# Side-chain changes in an antibody Fv modelled against a RelE/ParE family toxin

The target is a type II toxin-antitoxin system RelE/ParE family toxin from Chitinophagaceae: MSYKIEFHPEALKEIQESYSWYEDRSAGLGKRFIEAIDYRLSLILNDPERYPKKKASYREISIHIFPYIIIYEILKKEKIILVYYVFHMKKNPKRKFRRSSK

The starting binder is an antibody Fv: VH: QVQLKQSGAELVRPGASVKLSCKASGYQEFSLIMNWLKKRPGQGLEWIARIVLILGKIYYNENFKDKATLTAEKSSSNVYMQLSSLTSEDSAVYFCARREPDEKAYSGSTLQVWGTGTTVTVSS VL: DIVMTQSQKFMSTSGGDRVSITCKTSQNVGNSIAWFQQKPGQSPKLLIYSASTRATGVSDRFTGSGSGTEFIFTISYAQSEDLADYFCHQNVGDPLTFGAGTKLELK

The two are predicted to dock like this:
């Protein structure tokens, strides 16, 4: 059974806010932002344990072409990859890792 | 490999509605954006709409705003397009399509993955 | 809307010849042009994106060039399997738009 991706509500909010900001700057730029996220998530789905844990059970992957990182956890029993943050690199780093899987 | 499966051909009467489906098959690959397009014989492709699956946001071509309604199942990357008030002008092959995820997409990459197409025939 | 114009509706080949198809855009699209092939009863197949980049698995007989508002798609040695419709596409702005297509036929 393959993994599914689920998003923490705050991660969805971060994505929506960033998407709207990029679309306000240039039509289509938010689309490119979402496509960059989609690419990184497809890498995770193809090899979920590829990236090492950074803190506790959390893992992260850089988007590179946008200044964001994806922070996620693998819930092996449920076969779920739970995305906690899509976090802008210039934001306060201490805010990441404040959320729980529940 | 990502494959997009589309629902089967539809023969419908004028004035009716039809709901077309598109979903990924094979091993799971999450798609955040899906496009719908129309192709009539002798005419170029027309872009109908795009849905951003994670946000549930839909962007319509103005020419299709009163014709098409997109919906999606958030957890499965299934998307649907309902066509309403059908006329003979709606007889066409309808495709779903998306780009393949890769880092170069931000540089103008385009629709690499297509569904098999659904033929809609509105009886005269 | 960004209008995509392919002035040639039909092109003929006797096989083995070089075929070139032009696409003009009503606005500068940089290099954000793709070329598709479509055969009867089939889905469009992406051949070229970003004006000159071949999609994975596409023969090097297919090339693209141009920038801004004028683009050229070329088949260096046309073969019978190349008989199809060919159309350009821009992905710069909404609505996404397509050329009306050029049908490559056998002489």
């Amino acid at each position: 059974m393959s993994y599914k991706i689920e998003f923490h509500p705050e991660a969805l909010k971060e994505i929506q806010e960033s998407y709207s900001w990029y679309e306000d700057r240039s039509a289509g730029l938010g689309k490119r932002f979402i496509e960059a996220i989609d690419y990184r998530l497809s890498l995770i789905l193809n090899d979920p344990e590829r990236y090492p844990k950074k803190k506790a059970s959390y893992r992260e992957i850089s988007i590179h072409i946008f200044p964001y990182i994806i922070i996620y956890e693998i819930l092996k029993k449920e076969k779920i990859i739970l995305v906690y943050y899509v976090f802008h690199m210039k934001k306060n780093p201490k805010r990441k890792f404040r959320r729980s899987s529940k | 490999q990502v494959q997009l499966k589309q629902s089967g051909a539809e023969l419908v009467r004028p004035g009716a509605s039809v709901k077309l489906s598109c979903k990924a098959s094979g091993y799971q690959e999450f798609s955040l954006i899906m496009n719908w397009l129309k192709k009539r014989p002798g005419q170029g492709l027309e872009w109908i709409a795009r849905i951003v699956l994670i946000l549930g946001k839909i962007y319509y071509n103005e020419n299709f705003k009163d014709k098409a309604t997109l919906t999606a199942e958030k957890s499965s990357s299934n998307v649907y397009m309902q066509l309403s008030s059908l006329t003979s002008e709606d007889s066409a092959v309808y495709f779903c399509a998306r780009r393949e995820p890769d880092e170069k997409a931000y540089s103008g990459s385009t629709l690499q993955v297509w569904g098999t197409g659904t033929t809609v025939t509105v009886s005269s | 809307d960004i209008v995509m114009t392919q002035s040639q509706k039909f092109m003929s080949t006797s096989g083995g010849d070089r075929v070139s198809i032009t696409c003009k855009t009503s606005q500068n699209v940089g290099n954000s042009i793709a070329w598709f092939q479509q055969k009867p009863g089939q889905s469009p197949k992406l051949l070229i994106y970003s004006a000159s980049t071949r999609a994975t698995g596409v023969s090097d007989r297919f090339t693209g060039s141009g920038s801004g508002t004028e683009f050229i798609f070329t088949i260096s040695y046309a073969q019978s399997e190349d008989l199809a419709d060919y159309f350009c596409h821009q992905n710069v702005g909404d609505p996404l738009t397509f050329g009306a297509g050029t049908k490559l036929e056998l002489k």

The site is mostly helical, with target Tyr19 and Lys31 toward one end and Tyr39, Ser42 and Leu45 toward the other. The three heavy-chain CDR loops supply nearly all the starting contacts, and CDR-L3 reaches Lys31.

Binder residues carry the prefix H: (heavy) or L: (light), and unprefixed residues belong to the target. Numbering is sequential along each chain and follows no antibody scheme. Each variant is built on and compared with the baseline, the best design so far. All structures and binding effects here are computed rather than measured.

## 1. H:L55S + H:E103W

H:Leu55 in CDR-H2 rests against Gln16 and Tyr19, while H:Glu103 in CDR-H3 contacts Tyr39 and forms a salt bridge with Arg40. Compared with the baseline, the pair is predicted to reduce affinity.

No reliable bound structure emerges. Serine offers less nonpolar surface and tryptophan cannot form the salt bridge, so either could be responsible.

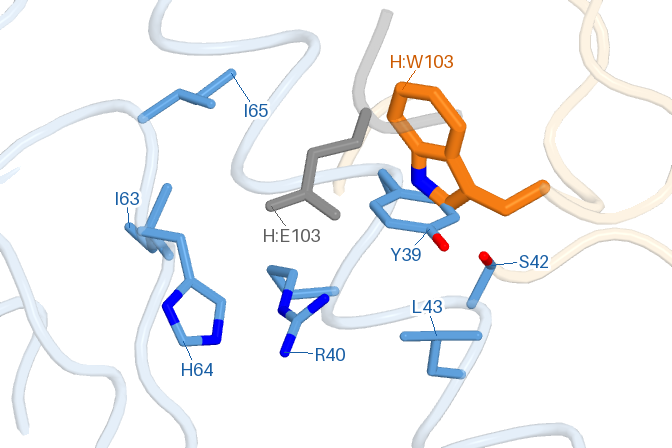
H:E103W is overlaid on the baseline pose near Tyr39 and Arg40, with the old side chain gray, the new one orange and target residues blue. These views use one predicted model apiece and draw its polar contacts as dashes; the text goes by what most predictions agree on, which may be fewer bonds.

## 2. H:L55Y + H:D102E

H:Leu55 again starts against Gln16 and Tyr19, and H:Asp102 in CDR-H3 only grazes Tyr39. In the model, this variant looks like a step backward.

Its placement is uncertain. Tyrosine may fit the leucine's space poorly, although the longer acid at H:102 could also contribute.

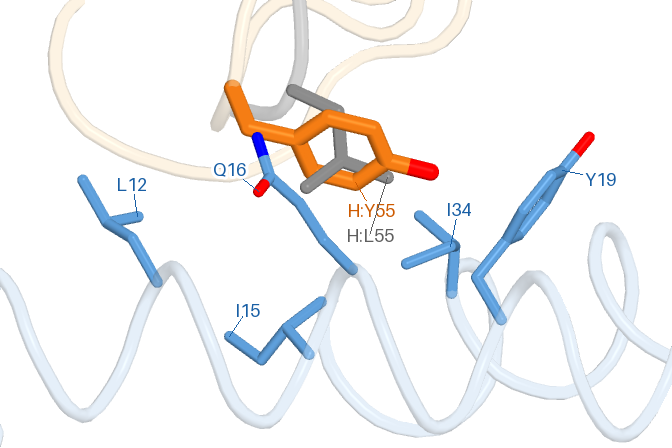
H:L55Y is shown with Ile15, Gln16, Tyr19 and Ile34.

## 3. H:L32R + H:I54S + H:P101Y

H:Leu32 in CDR-H1 contacts Ile34, Ile37 and Asp38. H:Ile54 in CDR-H2 lies against Phe7, Leu12 and Ile15, and H:Pro101 in CDR-H3 meets Tyr39 and Ser42. With these changes introduced, predicted affinity rises, and all three are carried forward.

The binder shifts on the target. H:Ser54 hydrogen-bonds to Asp38 and touches Leu41, H:Tyr101 lies along Glu35 and Tyr39, and H:Arg32 just reaches Asp38. H:Ile33 and H:Val52 also close on Asp38, while H:Leu55 leaves Gln16 for Phe7. The new arrangement plausibly benefits from giving Asp38 a polar partner, but no single change can be credited.

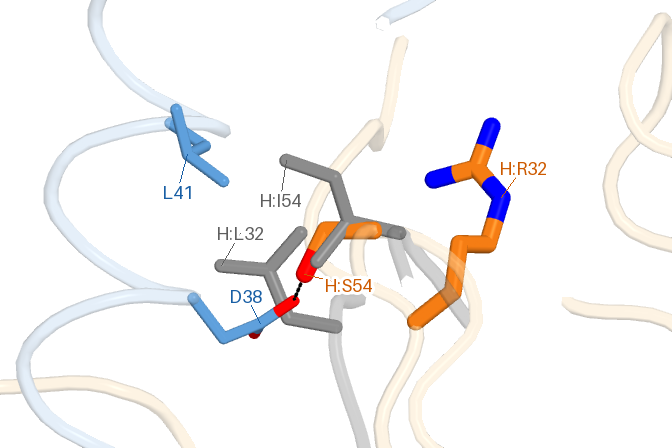
H:I54S and H:L32R are shown near Asp38 and Leu41, with the old binder overlaid on the new pose.

## 4. H:R50K + H:E103P + H:S107D

H:Arg50 in CDR-H2 sits against Lys31 despite their like charges. In CDR-H3, H:Glu103 contacts Tyr39 and pairs with Arg40, and H:Ser107 has a backbone hydrogen bond to Arg32. The combination seems to hurt predicted binding severely.

The model cannot place this variant dependably. As in variant 1, the Arg40 salt bridge is forfeited, and proline may also distort the loop. The other changes cannot be judged separately.

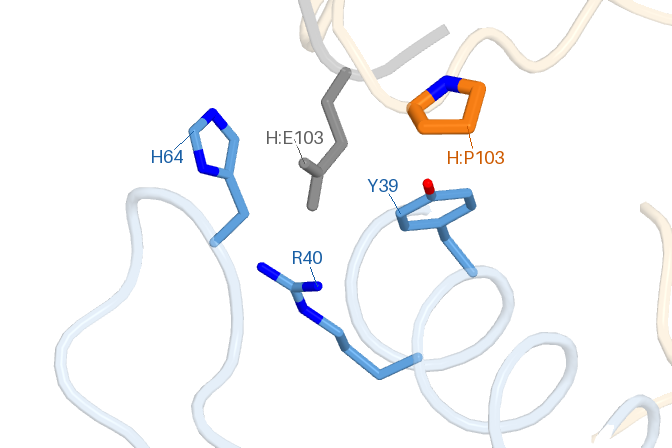
H:E103P is overlaid on the baseline pose near Tyr39, Arg40 and His64.

## 5. H:I33V + H:Y101M + H:Y106R

H:Ile33 in CDR-H1 contacts Glu35 and Asp38, and H:Tyr101 covers Glu35 and Tyr39. H:Tyr106 in CDR-H3 touches Ile65 and has a backbone hydrogen bond to Arg32. With these substitutions, modelled binding weakens.

The bound geometry is unresolved. Possible costs include the loss of both aromatic rings and a new positive charge near Arg32.

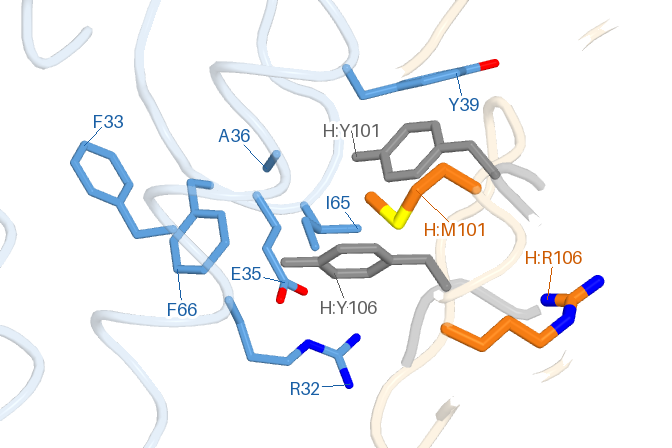
H:Y101M and H:Y106R are shown with Arg32, Glu35, Tyr39 and Ile65.

## 6. H:L55V

H:Leu55 now nestles against Phe7 and Ile34. Relative to the baseline, valine is predicted to reduce affinity sharply.

No trustworthy pose results. Valine is hydrophobic but shorter and branched closer to the backbone, so it probably fits this patch poorly. Together with the serine and tyrosine variants, this suggests that leucine's particular shape matters.

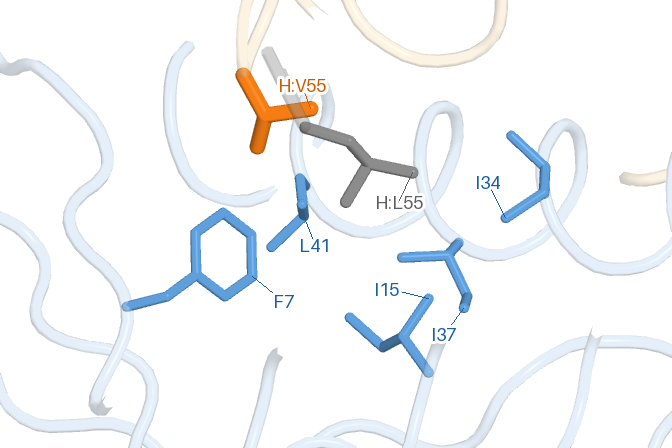
H:L55V is overlaid on the baseline pose among Phe7, Ile15, Ile34, Ile37 and Leu41.

## 7. H:Q28T

H:Gln28 in CDR-H1 makes only marginal contact with Asn46. The threonine variant looks like an improvement in the model and becomes the baseline.

H:Thr28 has no stable target contact, so the benefit appears indirect. The H:Glu29 backbone gains a hydrogen bond to Asn46, H:Arg32 gains one to Ser42, and H:Arg99 no longer sits close to the like-charged Arg32 of the target.

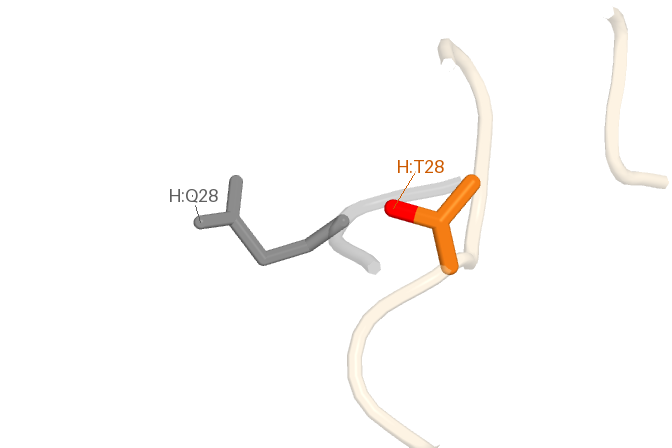
H:Q28T is shown with the old binder overlaid on the new pose and no target residue near enough to draw.

## 8. H:R32A + H:Y59L

H:Arg32 hydrogen-bonds to Ser42, lies along Leu45 and bonds through its backbone to Asp38. H:Tyr59 in CDR-H2 rests on Tyr19. Once both are replaced, predicted affinity falls steeply.

The complex is poorly defined. Alanine lacks arginine's reach and side-chain hydrogen bonding, and leucine removes an aromatic pairing, so both ends of the interface may suffer.

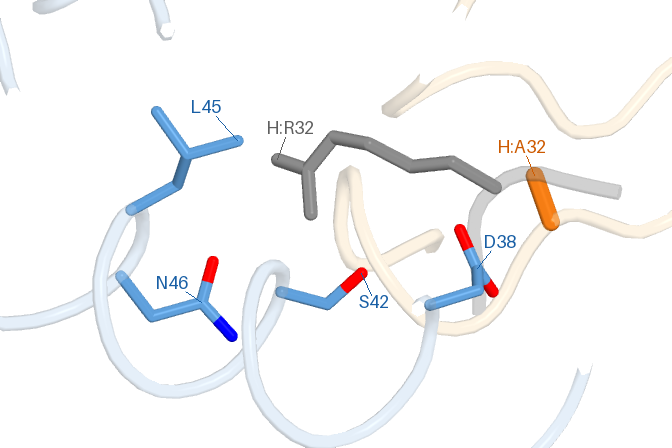
H:R32A is overlaid on the baseline pose near Asp38, Ser42, Leu45 and Asn46.

## 9. H:F30N

H:Phe30 in CDR-H1 sits against Tyr39 and Leu43. The change seems to hurt predicted binding badly.

The model settles on no convincing pose. In this baseline, the ring probably supplies nonpolar coverage that a small amide cannot replace.

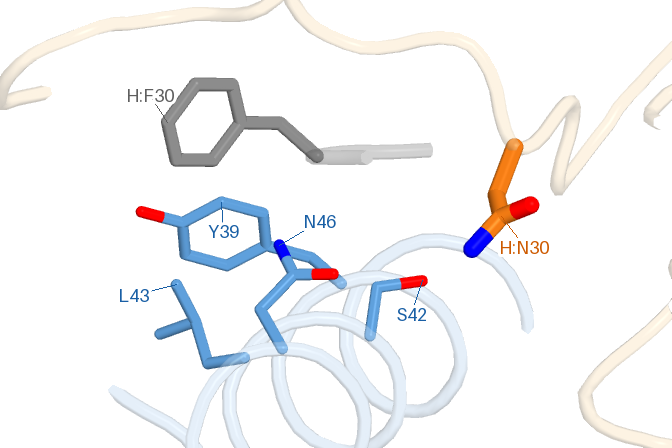
H:F30N is overlaid on the baseline pose near Tyr39, Ser42, Leu43 and Asn46.

## 10. H:S54D + H:Y59F

H:Ser54 hydrogen-bonds to Asp38 beside Leu41, and H:Tyr59 contacts Tyr19. With this pair, computed binding weakens greatly.

The variant cannot be positioned reliably. Aspartate would put a negative charge next to Asp38, making repulsion a likely cause, though loss of the tyrosine hydroxyl may add to it.

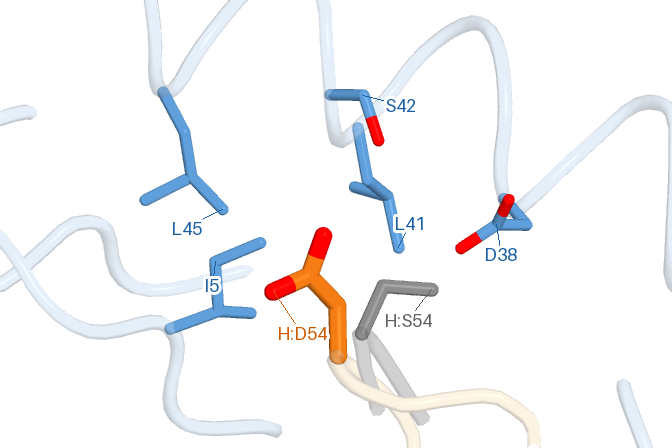
H:S54D is overlaid on the baseline pose near Asp38, Leu41 and Leu45.

## 11. H:V52T + H:S54G

H:Val52 in CDR-H2 contacts Ile34 and Asp38, next to the H:Ser54 hydrogen bond with Asp38. Compared with the baseline, these changes are predicted to reduce affinity substantially.

H:Thr52 only skims Ile34 and Asp38. The backbones of H:Gly54 and H:Leu55 bond to Asp38, but position H:54 loses Leu41, and CDR-H1 loses hydrogen bonds to Ser42 and Asn46. Backbone bonding apparently does not make up for the looser side-chain fit.

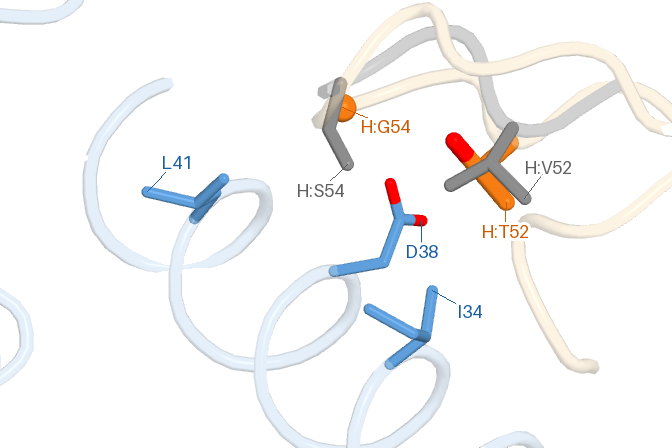
H:S54G and H:V52T are shown with Ile34, Asp38 and Leu41.

## 12. H:K57M

H:Lys57 in CDR-H2 only brushes Gln16. The methionine variant looks like a step forward in the model and is retained.

H:Met57 lies against Ile15 and Gln16, and H:Leu55 also gains Ile15. A flexible, uncharged side chain probably suits this partly nonpolar surface better than lysine. The hydrogen bonds from CDR-H1 to Ser42 and Asn46 disappear here too, so their loss alone is unlikely to explain variant 11.

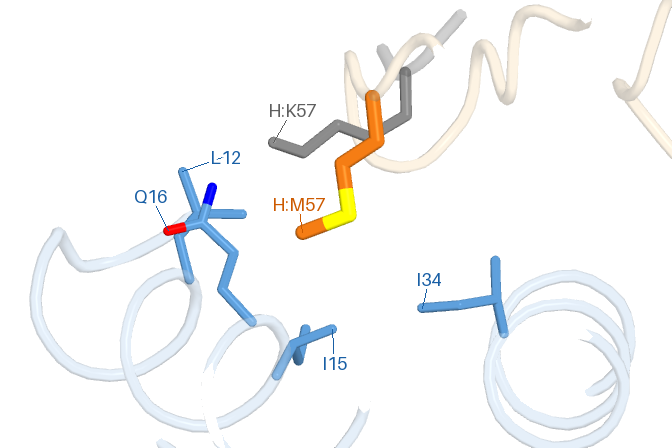
H:K57M is shown with Leu12, Ile15, Gln16 and Ile34.

## 13. H:M57A + H:Y59K

H:Met57 covers Ile15 and Gln16, and H:Tyr59 rests on Tyr19. With both changes introduced, predicted affinity drops sharply.

The binder moves, bringing H:Ala57 onto Tyr19 and leaving H:Lys59 in faint contact with Glu23 and Ala27. H:Ser54 loses its bond to Asp38, and H:Leu55 leaves Phe7. The two larger nonpolar side chains may together have held CDR-H2 in register.

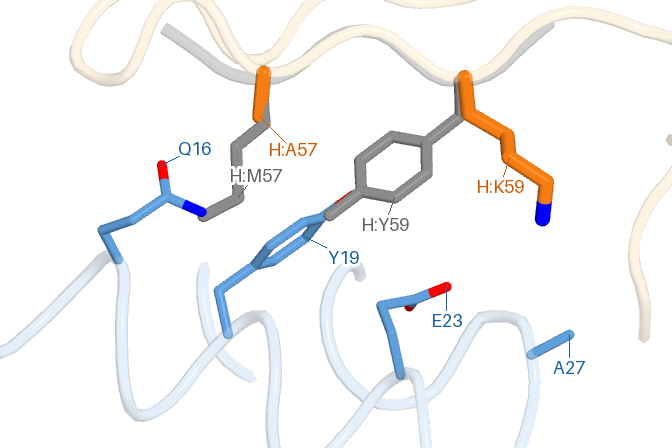
H:M57A and H:Y59K are shown near Gln16, Tyr19, Glu23 and Ala27, with the old binder overlaid on the new pose.

## 14. H:E29F + L:G93V

H:Glu29 in CDR-H1 has no persistent target contact, and L:Gly93 in CDR-L3 lightly touches Gly28 and Lys31. The pair seems to help predicted binding, and both changes join the baseline.

H:Phe29 spreads over Ser42, Leu43 and Asn46, and L:Val93 meets Ala27. H:Tyr101 gains a hydrogen bond to Asp38, and the H:Asp102 backbone gains one to Tyr39. Added nonpolar contact at opposite edges of the site is a plausible reason, although the contributions cannot be separated.

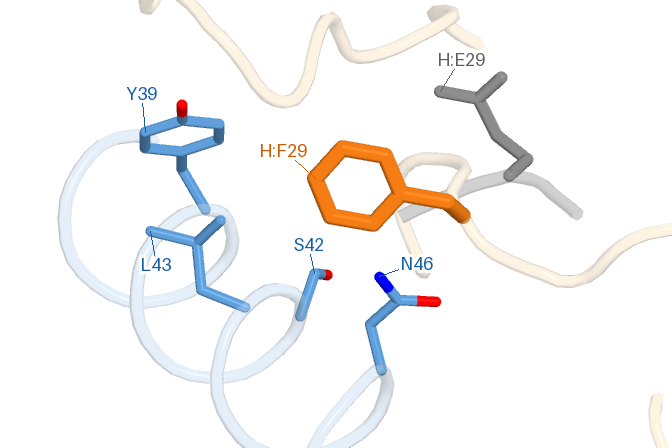
H:E29F is shown with Tyr39, Ser42, Leu43 and Asn46.

## 15. L:D94V

L:Asp94 in CDR-L3 lies at the edge of contact with Lys31. With valine here, modelled binding weakens markedly.

L:Val94 presses on Lys31 and H:Arg50 gains a salt bridge to Glu35, but H:Phe29 and H:Tyr101 lose Ser42, and H:Asp102 loses its bond to Tyr39. The aspartate may have offset the positive charge where Lys31 meets H:Arg50. The contacts alone do not explain the size of the loss.

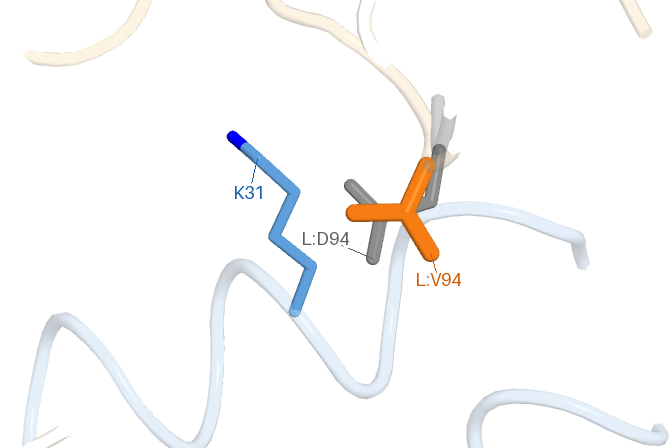
L:D94V is shown beside Lys31.

## 16. H:T28L + H:F30N

In CDR-H1, H:Thr28 has no lasting target contact, and H:Phe30 now only grazes Ser42. Compared with the baseline, the pair is predicted to enhance affinity, and both changes are kept.

H:Leu28 reaches Asn46 and H:Asn30 contacts Tyr39. H:Phe29 gives up Ser42 and Leu43 but bonds through its backbone to Asn46, while H:Arg32 bonds to the Ser42 backbone. H:F30N alone was strongly unfavorable in variant 9, when the ring covered Tyr39 and Leu43. Here the ring was already largely disengaged and its neighbors differ, which probably makes it dispensable.

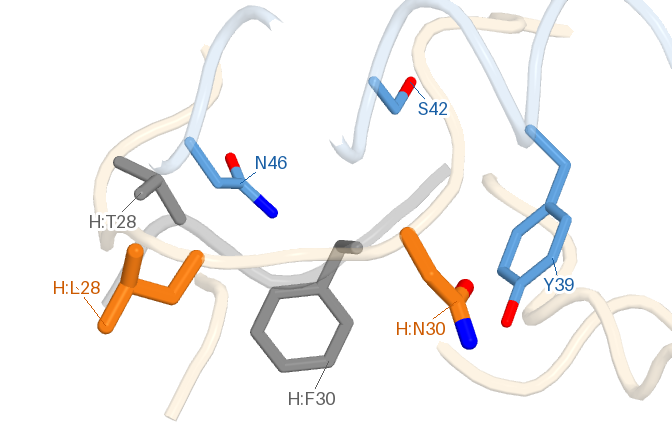
H:F30N and H:T28L are shown near Tyr39, Ser42 and Asn46, with the old binder overlaid on the new pose.

## Final design

Variant 16 is the best design overall, with a well-defined modelled interface and predicted binding far better than the start. It carries H:Q28L + H:E29F + H:F30N + H:L32R + H:I54S + H:K57M + H:P101Y + L:G93V.

Its sequence is: VH: QVQLKQSGAELVRPGASVKLSCKASGYLFNSRIMNWLKKRPGQGLEWIARIVLSLGMIYYNENFKDKATLTAEKSSSNVYMQLSSLTSEDSAVYFCARREYDEKAYSGSTLQVWGTGTTVTVSS VL: DIVMTQSQKFMSTSGGDRVSITCKTSQNVGNSIAWFQQKPGQSPKLLIYSASTRATGVSDRFTGSGSGTEFIFTISYAQSEDLADYFCHQNVVDPLTFGAGTKLELK

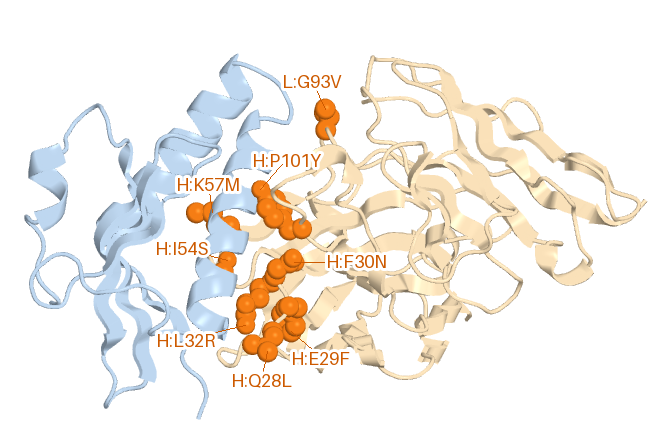
The final complex shows the target in pale blue, the binder in pale orange and side chains that differ from the start as orange spheres.

## What the predictions favor at this site

The predictions favor a hydrophobic CDR-H2 surface, with leucine at H:55 against Phe7, Ile15, Ile34, Ile37 and Leu41, and methionine at H:57 against Ile15 and Gln16. Single changes support both choices. H:Val52 on Ile34 and H:Tyr59 on Tyr19 extend this surface, though they were replaced only alongside other changes.

Along the helical face, the favored side chains are polar. Asp38 takes hydrogen bonds from H:Ser31, H:Ser54 and the H:Arg32 backbone, and that arginine's long side chain reaches Ser42 and Asn46. H:Arg99 pairs with Glu35 and H:Glu103 with Arg40, while H:Tyr101 and H:Tyr106 flank Glu35. At the edges, the best design places nonpolar residues at H:28, H:29 and L:93 and keeps the acid at L:94 near Lys31.

The models argue against shortening H:Leu55 or making L:94 hydrophobic and, less directly, against placing an acid beside Asp38 or giving up the Arg40 salt bridge. Position H:30 depends on context, and its aromatic ring appears best kept for as long as it covers Tyr39 and Leu43.